# Shaping a nanobody against a Thiothrix Xcc1710-like protein

The target is an Xcc1710-like domain-containing protein from Thiothrix: MQFSEDQPQAAYLIQAYDSGWVQIQNQRLTRPFIVSGQTLISDWVTTSFEELQTEHLQALFALKPEVILIGCGDSPSLPTPAIYRALVEHGIGFELMTTDAACRTYTILLAEGRSVAAALFP

The starting binder is a nanobody: DVQLVESGGGLVQPGGSLRLSCAASESNLRGFFMAWYRQGPGEQRELVAVIYGDRYTQYADSVKGRFTISRDNAKNMVYLLMSNLRPEDTAVYYCNRAFGEPWGQGTQVTVSS

The two are predicted to dock like this:
């Protein structure tokens, strides 16, 4: 993993994670959000991960990333069958994990120059 | 405004150990991704170790198994324990938040017989 002063400065970078919040560009986000290198959607949904609906995924899909990360909160959780099916059918590789792991993985993938979009439940 | 101060460097023999410290004076480091970097003579600064808010750690291949990054949120400190030091570990070591915060003065580590 490589963090360098020469990294591009245009990306939305995650600075911190603790239970209940994620900090990006000096903003602390406490509600579910979507982030990619070029886009931050800070008011994505008001539902919990367990109540997520397939239409909510459209904002994530519209970013057309190479990989999708979903951070489902403090503990591992399975998506509903409908959400899982929608992710599989969209055809972009995806990983579900806890939000802290997703923040870490997002950071690693951005540092590697990968196109990643993350939907994160703080 | 965050000010990070590195300390604990020095001269050490090959095979020796040092513990570097990183102190923040004006803000709480809890949750922040923190890293140690190093810069040898005439070299670019390179990432050595990262500790994430959830205490997960990652290391450069050159130091895996020899260095340990840790944090103490109660003391607002980040540490780098360096063991089995080699001459190629000679560098100025810097602590920073990930992603290009202003750099401090660093702490010099010199490994020489």
């Amino acid at each position: 993993m490589q963090f360098s002063e020469d990294q591009p400065q245009a990306a939305y970078l995650i600075q911190a994670y603790d239970s209940g919040w994620v900090q990006i560009q000096n903003q602390r986000l406490t509600r579910p959000f979507i982030v990619s290198g070029q886009t931050l959607i800070s008011d994505w949904v008001t539902t919990s991960f367990e109540e997520l609906q397939t239409e909510h995924l459209q904002a994530l899909f519209a970013l057309k990333p190479e990989v999708i990360l979903i951070g489902c909160g403090d503990s591992p959780s399975l998506p509903t069958p409908a959400i899982y099916r929608a992710l599989v059918e969209h055809g972009i590789g995806f990983e579900l994990m806890t939000t802290d792991a997703a923040c870490r993985t997002y950071t690693i993938l951005l540092a590697e120059g990968r196109s990643v979009a993350a939907a994160l439940f703080p | 405004d965050v000010q990070l101060v590195e300390s604990g460097g020095g001269l050490v023999q090959p095979g020796g150990s040092l513990r570097l410290s990183c102190a923040a004076s004006e803000s709480n480091l809890r949750g922040f991704f923190m890293a140690w970097y190093r810069q040898g003579p005439g070299e670019q600064r390179e990432l050595v170790a990262v500790i994430y808010g959830d205490r997960y750690t990652q290391y450069a291949d050159s130091v895996k198994g020899r260095f340990t990054i840790s944090r103490d949120n109660a003391k607002n400190m980040v540490y780098l324990l360096m063991s089995n030091l080699r001459p190629e570990d000679t560098a100025v070591y810097y602590c920073n938040r990930a992603f290009g915060e202003p750099w401090g003065q660093g702490t010099q580590v010199t490994v020489s017989s």

The site has two main parts. One runs from target Leu13 through a strand bearing Gln15, Ala16, Tyr17 and Asp18, with Trp21 and Gln23 nearby. The other is a helical surface carrying Cys103, Arg104, Thr107, Ile108, Ala111 and Glu112. At the start, the binder's CDR1 loop lies along the strand, CDR2 faces the helix, and CDR3 reaches target Leu13 and Thr107.

All structures and outcomes here are computed rather than measured, with changes in binding judged by how a structure prediction model scores each interface. Each mutant is built from and compared with the baseline, the best design so far. Mutations are always in the binder, and numbering is sequential along each chain, not an antibody scheme.

## Between the strand and the helix

The first mutant combines Phe33Tyr and Tyr52Phe. Binder Phe33 touches target Ile14, Gln15, Ala16 and Cys103, while Tyr52 rests against target Arg104 and Thr107. The modelled interface improves, and both mutations enter the baseline.

Tyr33 keeps a backbone hydrogen bond to target Gln15 and contacts Ile14 and Thr107. Phe52 adds target Met1 and Ile108, perhaps because a ring without a hydroxyl suits these nonpolar neighbours, though neither mutation can be credited alone. Binder Asp54 loses both a salt bridge to target Arg104 and a close approach to the like-charged Asp100.

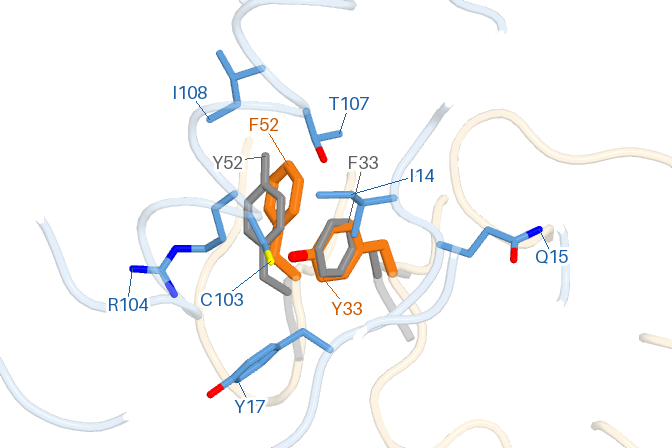
Phe33Tyr and Tyr52Phe, with old side chains gray, new ones orange, and target residues including Ile14, Gln15, Arg104 and Ile108 blue. Here and below, any dashes link polar atoms that lie close in one sampled model; the text goes by what most predictions agree on, which may be fewer bonds.

Next, Phe52Tyr restores the hydroxyl beside the helix, and Phe99Ala removes a ring touching target Leu13, Thr107 and Ala111. This mutant is far inferior by the score and is dropped. The model cannot place it reliably, so there are no contacts to explain the loss.

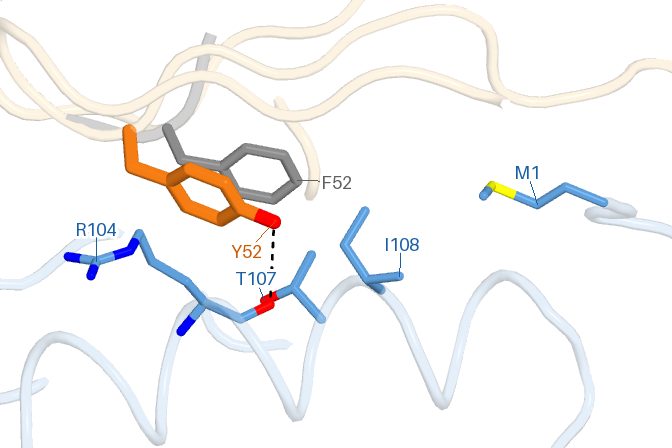
Phe52Tyr beside target Met1, Arg104, Thr107 and Ile108.

## CDR2 and CDR3 around the helix

Val50Leu enlarges a residue with no stable target contact, while Gln58Phe replaces one that meets target Met1 and Ile108. By the model, binding becomes much less likely, and the baseline stands. No dependable complex emerges. Leucine might crowd neighbouring binder residues, but that is conjecture.

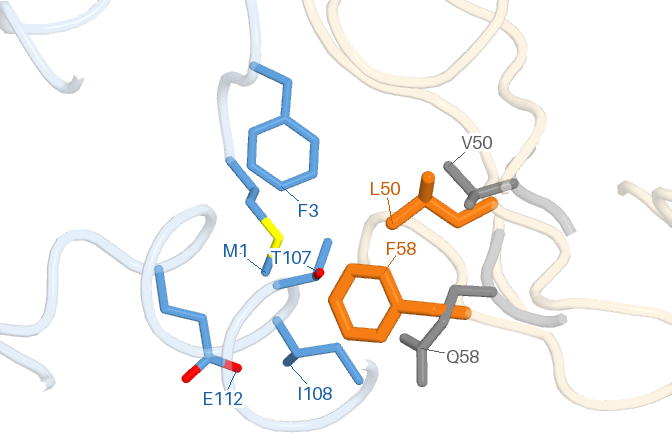
Gln58Phe and Val50Leu with target Met1, Phe3, Ile108 and Glu112.

Gln58Tyr changes the same glutamine, and Phe99Gly strips away the side chain lying against target Leu13, Thr107 and Ala111. The pair is superior by the score and is carried forward.

Tyr58 contacts target Ile108 and hydrogen-bonds to Glu112, while Gly99 only grazes Leu13. The binder shifts, bringing Tyr33 against target Cys103 and costing CDR1 interactions with Ala16, Tyr17 and Asp18. Tyrosine plausibly suits a patch that is part hydrophobic and part acidic, and glycine may allow the shift.

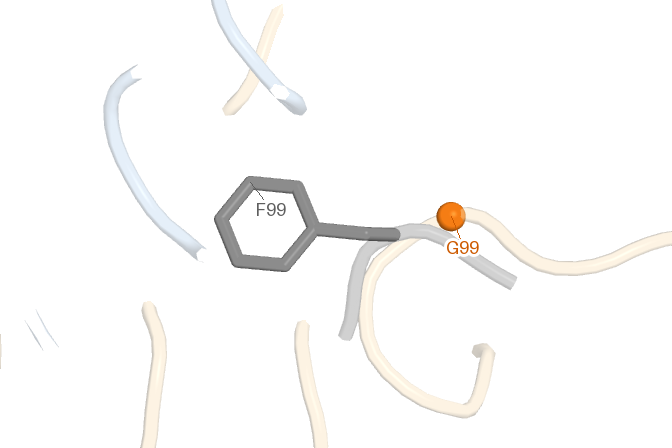
Phe99Gly, with the old binder laid onto the new pose and no target residue close enough to draw.

Tyr56Val shortens a side chain resting on target Arg104, and Ala98Asp puts a charge where alanine lightly brushes target Leu13 and Thr107. The modelled interface deteriorates sharply, so neither is kept. The binder's placement becomes uncertain. One possible cause is the cost of taking a carboxylate out of water beside a leucine.

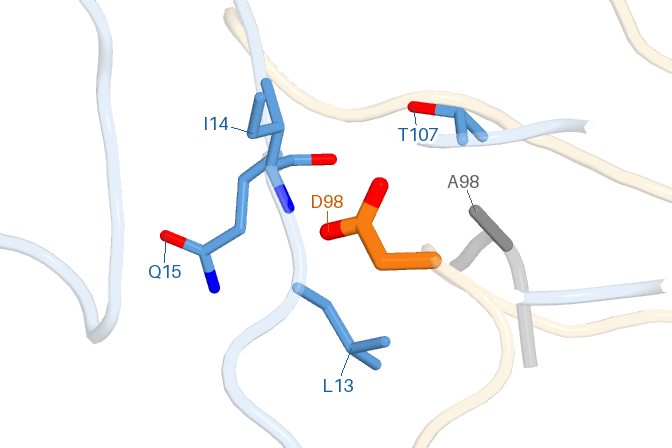
Ala98Asp laid onto the earlier design's pose, near target Leu13, Ile14, Gln15 and Thr107.

## The strand edge

Gly31His and Ala98Pro alter two marginal contacts: the glycine skims target Gln15 and Ala16, and the alanine skims Leu13 and Thr107. This mutant is much more likely to bind, by the model, and becomes the baseline.

The binder moves again. His31 forms a backbone hydrogen bond with target Tyr17, hydrogen-bonds to Asp18 and lies against Trp21. Pro98 meets target Leu13, and its backbone bonds to Gln15, while Tyr58 now spans target Ile108, Ala111 and Glu112. Histidine probably fills space that glycine left empty, and proline may stiffen CDR3 in a useful shape, but their shares cannot be separated.

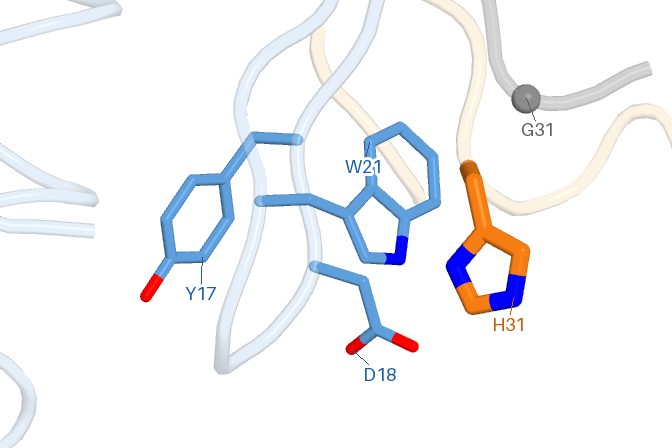
Gly31His with target Tyr17, Asp18 and Trp21.

Tyr33Trp and Pro98Tyr add bulk where Tyr33 touches target Ile14, Gln15 and Cys103 and Pro98 engages Leu13 and Gln15. By the score, the result is far inferior, and it is set aside.

Trp33 reaches more of the target, adding Ala16, Arg104 and Thr107, and Tyr98 touches Leu13 and Thr107. However, His31 loses its backbone bond to target Tyr17, and the CDR3 bond to Gln15 passes to Gly99. The larger rings may pry CDR1 from the strand, so extra contact need not mean a better fit.

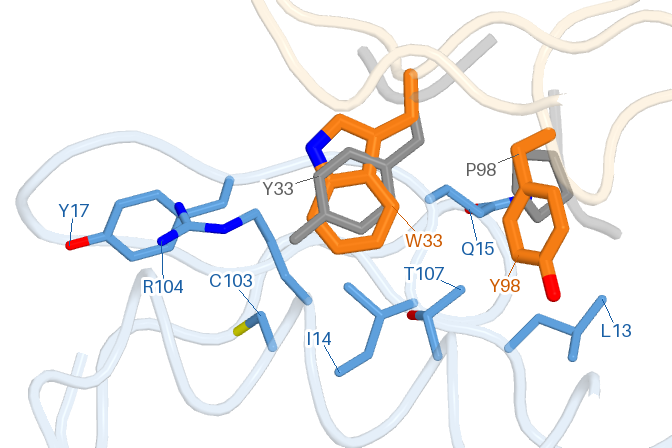
Tyr33Trp and Pro98Tyr among target Leu13, Gln15, Tyr17, Cys103 and Thr107.

Asn28Ser changes a residue with no lasting target contact, and Phe32Tyr adds a hydroxyl to the ring over target Ala16. The score is essentially unchanged, as is the baseline. Ser28 remains unengaged and Tyr32 still covers Ala16. His31 loses its hydrogen bond to target Asp18 and Tyr33 its contact with Cys103, suggesting that neither interaction is decisive.

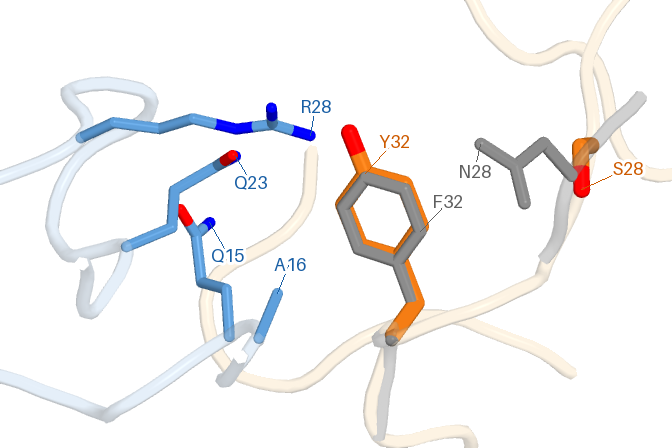
Phe32Tyr and Asn28Ser with target Gln15, Ala16, Gln23 and Arg28.

Phe32Tyr, over target Ala16, is now paired with Tyr56Asn, which removes a ring from target Arg104. The modelled interface holds about level, and neither mutation is adopted. Tyr32 keeps its contact, but Asn56 hardly reaches the arginine. Binder Asp54 regains its salt bridge to Arg104, which may compensate, although it also nears target Asp100 again.

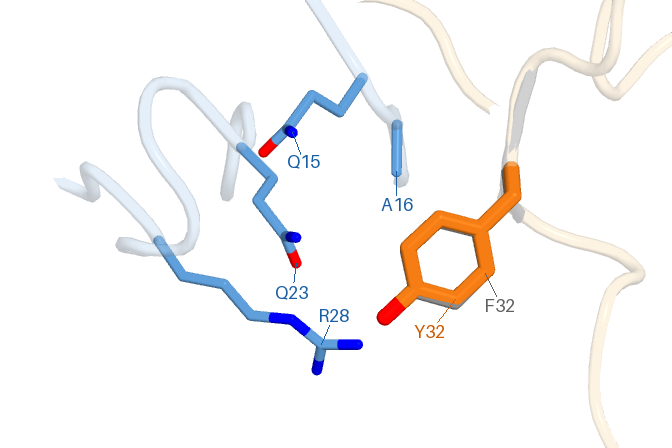
Phe32Tyr near target Gln15, Ala16, Gln23 and Arg28.

## The central rings and their neighbours

Tyr33His and Phe52Ile replace, respectively, the ring against target Ile14, Gln15 and Cys103 and the ring across Arg104, Thr107 and Ile108. The model rates this mutant much less likely to bind, and the baseline stays.

His33 gains hydrogen bonds to target Thr107 and the Ile14 backbone, and Ile52 keeps the same partners, while His31 loses its hydrogen bond to target Asp18 and Tyr58 leaves Ile108. The new polar bonds apparently fail to repay the loss of broad ring surfaces.

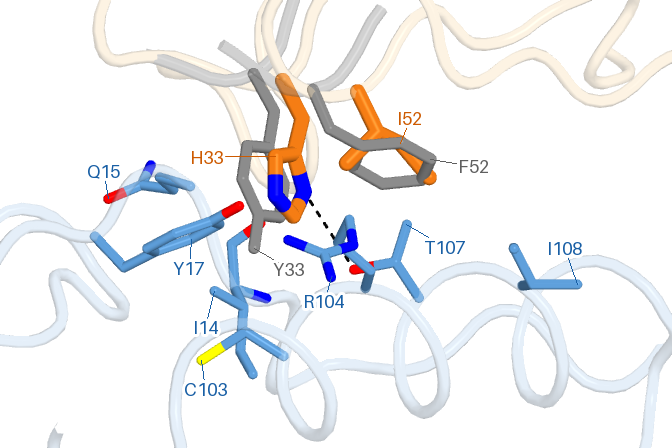
Tyr33His and Phe52Ile with target Ile14, Gln15, Arg104, Thr107 and Ile108.

Tyr33Arg brings a charge to the position beside target Ile14 and Cys103, and Tyr56Phe removes the hydroxyl from a ring on target Arg104. A large deterioration of the modelled interface follows, and both are discarded. No trustworthy placement is found. Arginine may be poorly suited to a largely nonpolar spot so near the positive Arg104.

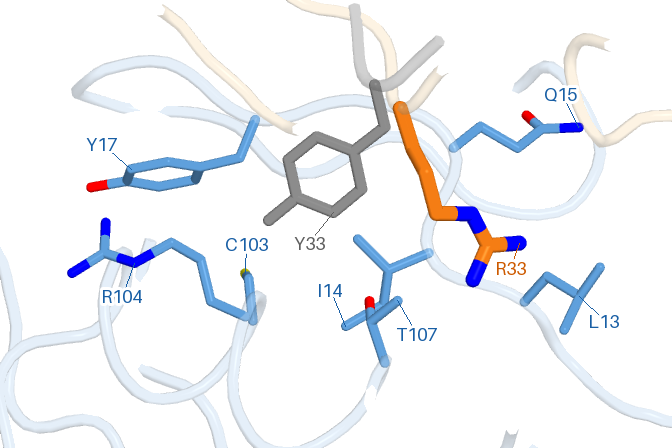
Tyr33Arg amid target Ile14, Gln15, Cys103 and Arg104.

Phe32Tyr, at the target Ala16 contact, next accompanies Phe52Thr, which shrinks the residue spanning target Arg104, Thr107 and Ile108. The mutant is inferior by the score and is not retained.

Thr52 reaches only Arg104, although Tyr33 gains contact with target Thr107 and a hydrogen bond to the Arg104 backbone. Since earlier mutants carrying Phe32Tyr change little, reduced coverage of the helix is the likelier cause.

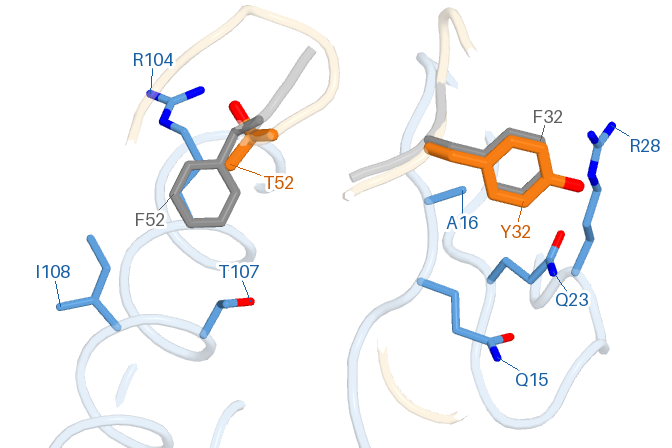
Phe32Tyr and Phe52Thr with target Ala16, Arg104, Thr107 and Ile108.

Tyr56Leu swaps the ring on target Arg104 for an aliphatic group, and Arg97Pro replaces a residue in glancing contact with target Gln23 and Asn26. Binding is about as likely as before, by the model, so the baseline remains.

Leu56 still leans on Arg104, suggesting that this contact needs no aromatic ring. Pro97 just brushes target Gln15, Pro98 loses its bond to that residue, and Phe32 gains contact with target Gln23.

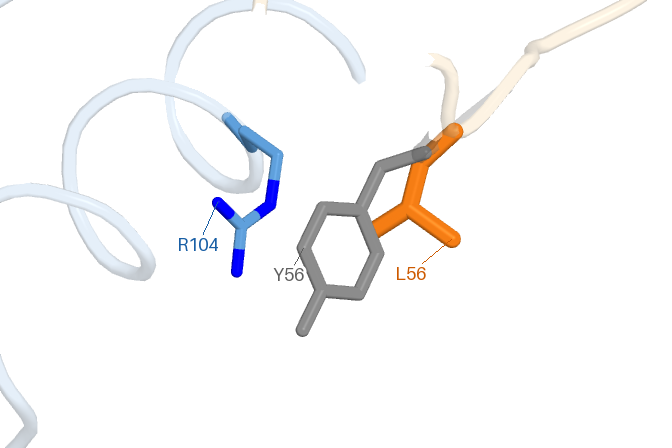
Tyr56Leu beside target Arg104.

Tyr33Leu and Phe52Leu put leucine in place of the rings facing target Ile14, Gln15 and Cys103 on one side and Arg104, Thr107 and Ile108 on the other. The pair proves far inferior by the score and goes no further. The model settles on no reliable arrangement, hinting that hydrophobicity alone cannot replace the size and flatness of these rings.

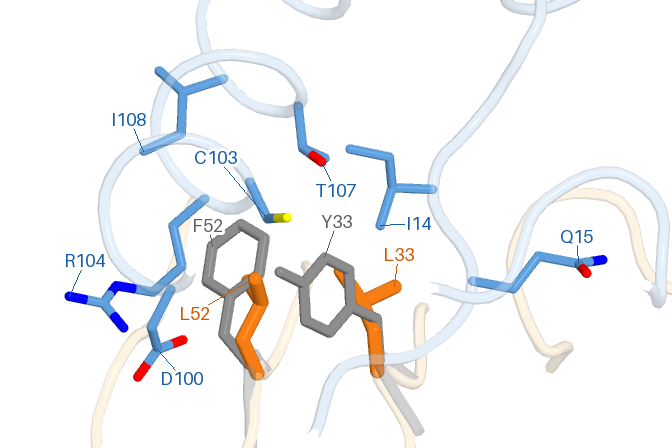
Tyr33Leu and Phe52Leu laid onto the earlier design's pose, near target Ile14, Cys103, Arg104 and Ile108.

## The flanks and the middle of the site

His31Lys replaces the residue engaging target Tyr17, Asp18 and Trp21, together with Phe32Tyr over Ala16. The modelled interface is neither clearly better nor worse, and the baseline is kept.

Lys31 preserves the backbone bond and the Trp21 contact while forming a salt bridge with Asp18, and Tyr32 hydrogen-bonds to target Gln23. Such polar pairings may gain little because they compete with water.

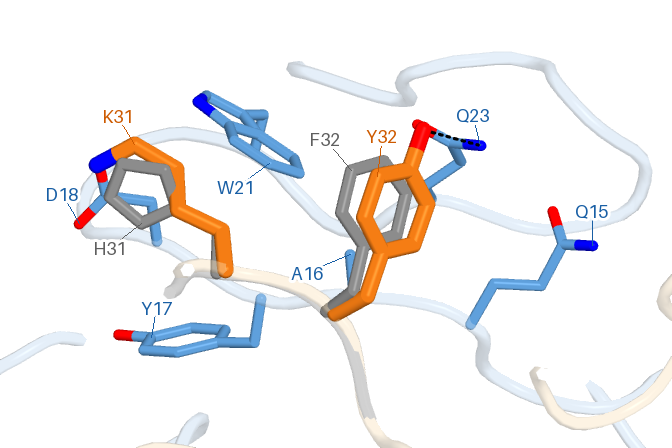
His31Lys and Phe32Tyr with target Ala16, Tyr17, Asp18, Trp21 and Gln23.

His31Phe and Tyr58Phe remove polar groups from the residue by target Asp18 and Trp21 and the one by Ile108, Ala111 and Glu112. By the model, this mutant is less likely to bind, and it is dropped.

Both rings keep their neighbours, but the hydrogen bond to Asp18 goes, as does Tyr33's contact with target Cys103. Those same losses are tolerated in an earlier mutant, so they explain little. Purely nonpolar rings may be poorer partners for the two acidic residues.

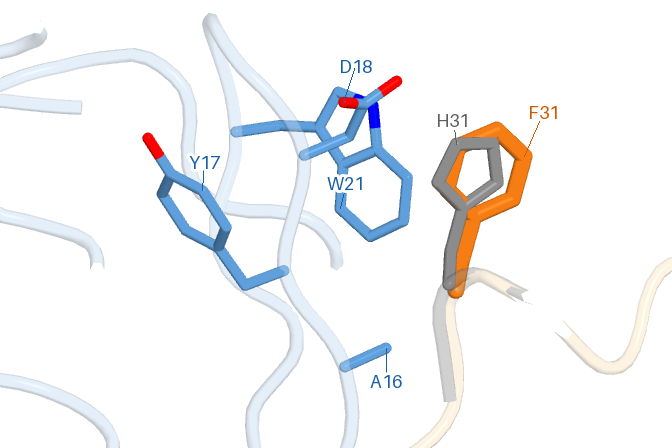
His31Phe beside target Ala16, Tyr17, Asp18 and Trp21.

Tyr33Ser cuts back the side chain touching target Ile14, Gln15 and Cys103, while Tyr56Trp enlarges the ring on Arg104. The modelled interface deteriorates greatly, leaving the baseline in place. With no credible complex to inspect, the cause is uncertain, though serine would probably leave a gap between strand and helix.

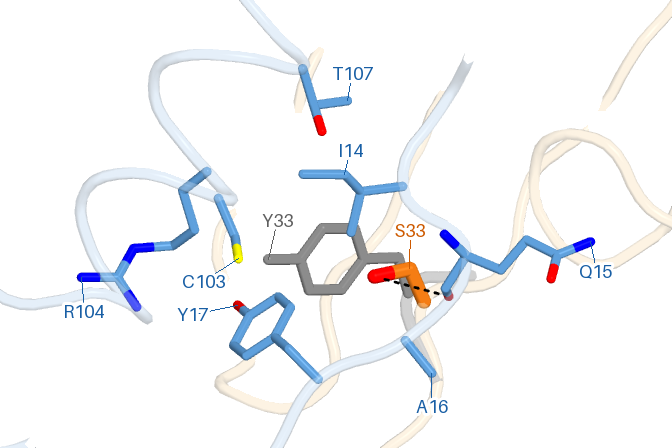
Tyr33Ser among target Ile14, Gln15, Cys103 and Thr107.

Phe52Trp expands the ring across target Arg104, Thr107 and Ile108, and Pro98Leu replaces the proline at Leu13 and Gln15. This mutant is greatly inferior by the score and is not adopted.

Trp52 finds no new partners, and Tyr58 loses target Glu112. Leu98 trades target Leu13 for Thr107, and the bond to Gln15 moves to Gly99. The Pro98Tyr mutant shows the same handover, so a bulky residue here may reshape CDR3, though neither mutant isolates that effect.

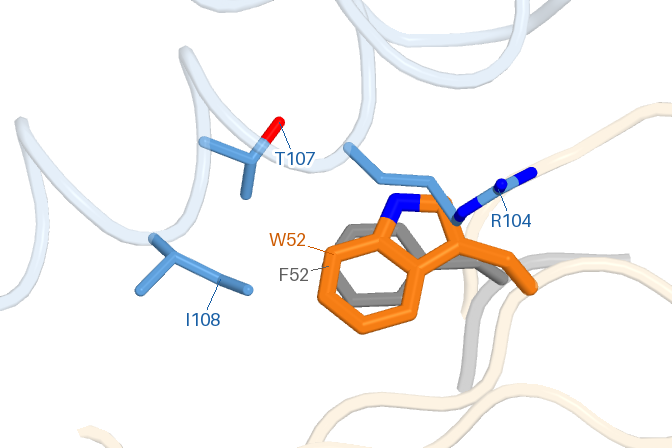
Phe52Trp against target Arg104, Thr107 and Ile108.

## The whole interface

The best design carries Gly31His, Phe33Tyr, Tyr52Phe, Gln58Tyr, Ala98Pro and Phe99Gly. It is far superior to the start by the score, and its interface is predicted with confidence.

Its sequence is: DVQLVESGGGLVQPGGSLRLSCAASESNLRHFYMAWYRQGPGEQRELVAVIFGDRYTYYADSVKGRFTISRDNAKNMVYLLMSNLRPEDTAVYYCNRPGGEPWGQGTQVTVSS

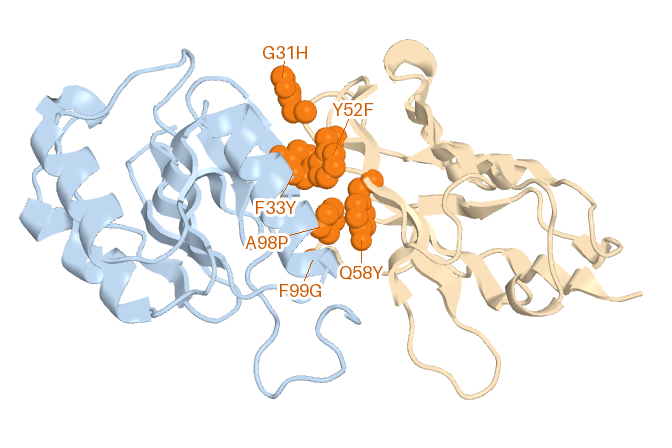
The final complex, with the target pale blue, the binder pale orange, and side chains that differ from the start as orange spheres.

The predictions favor a binder that hydrogen-bonds to the target's strand while covering the adjacent helix. The backbones of binder residues 31 and 33 pair with target Tyr17 and Gln15. In the middle, the preferred side chains are six-membered aromatic rings: Tyr33 against target Ile14 and Cys103, and Phe52 across Arg104, Thr107 and Ile108.

On the flanks, the model prefers side chains that combine contact surface with a polar group: histidine or lysine at 31 for target Asp18 and Trp21, and tyrosine at 58 for Ile108, Ala111 and Glu112. In CDR3 it favors a compact Pro98 against target Leu13, followed by Gly99. Binder positions 28, 32, 56 and 97 appear more forgiving.

The changes to avoid, by these predictions, are smaller, larger or charged replacements for the central rings, bulk or negative charge at 98, and removal of the polar groups from both flanks at once. Because the mutations come in pairs, each of these single-position preferences remains an inference.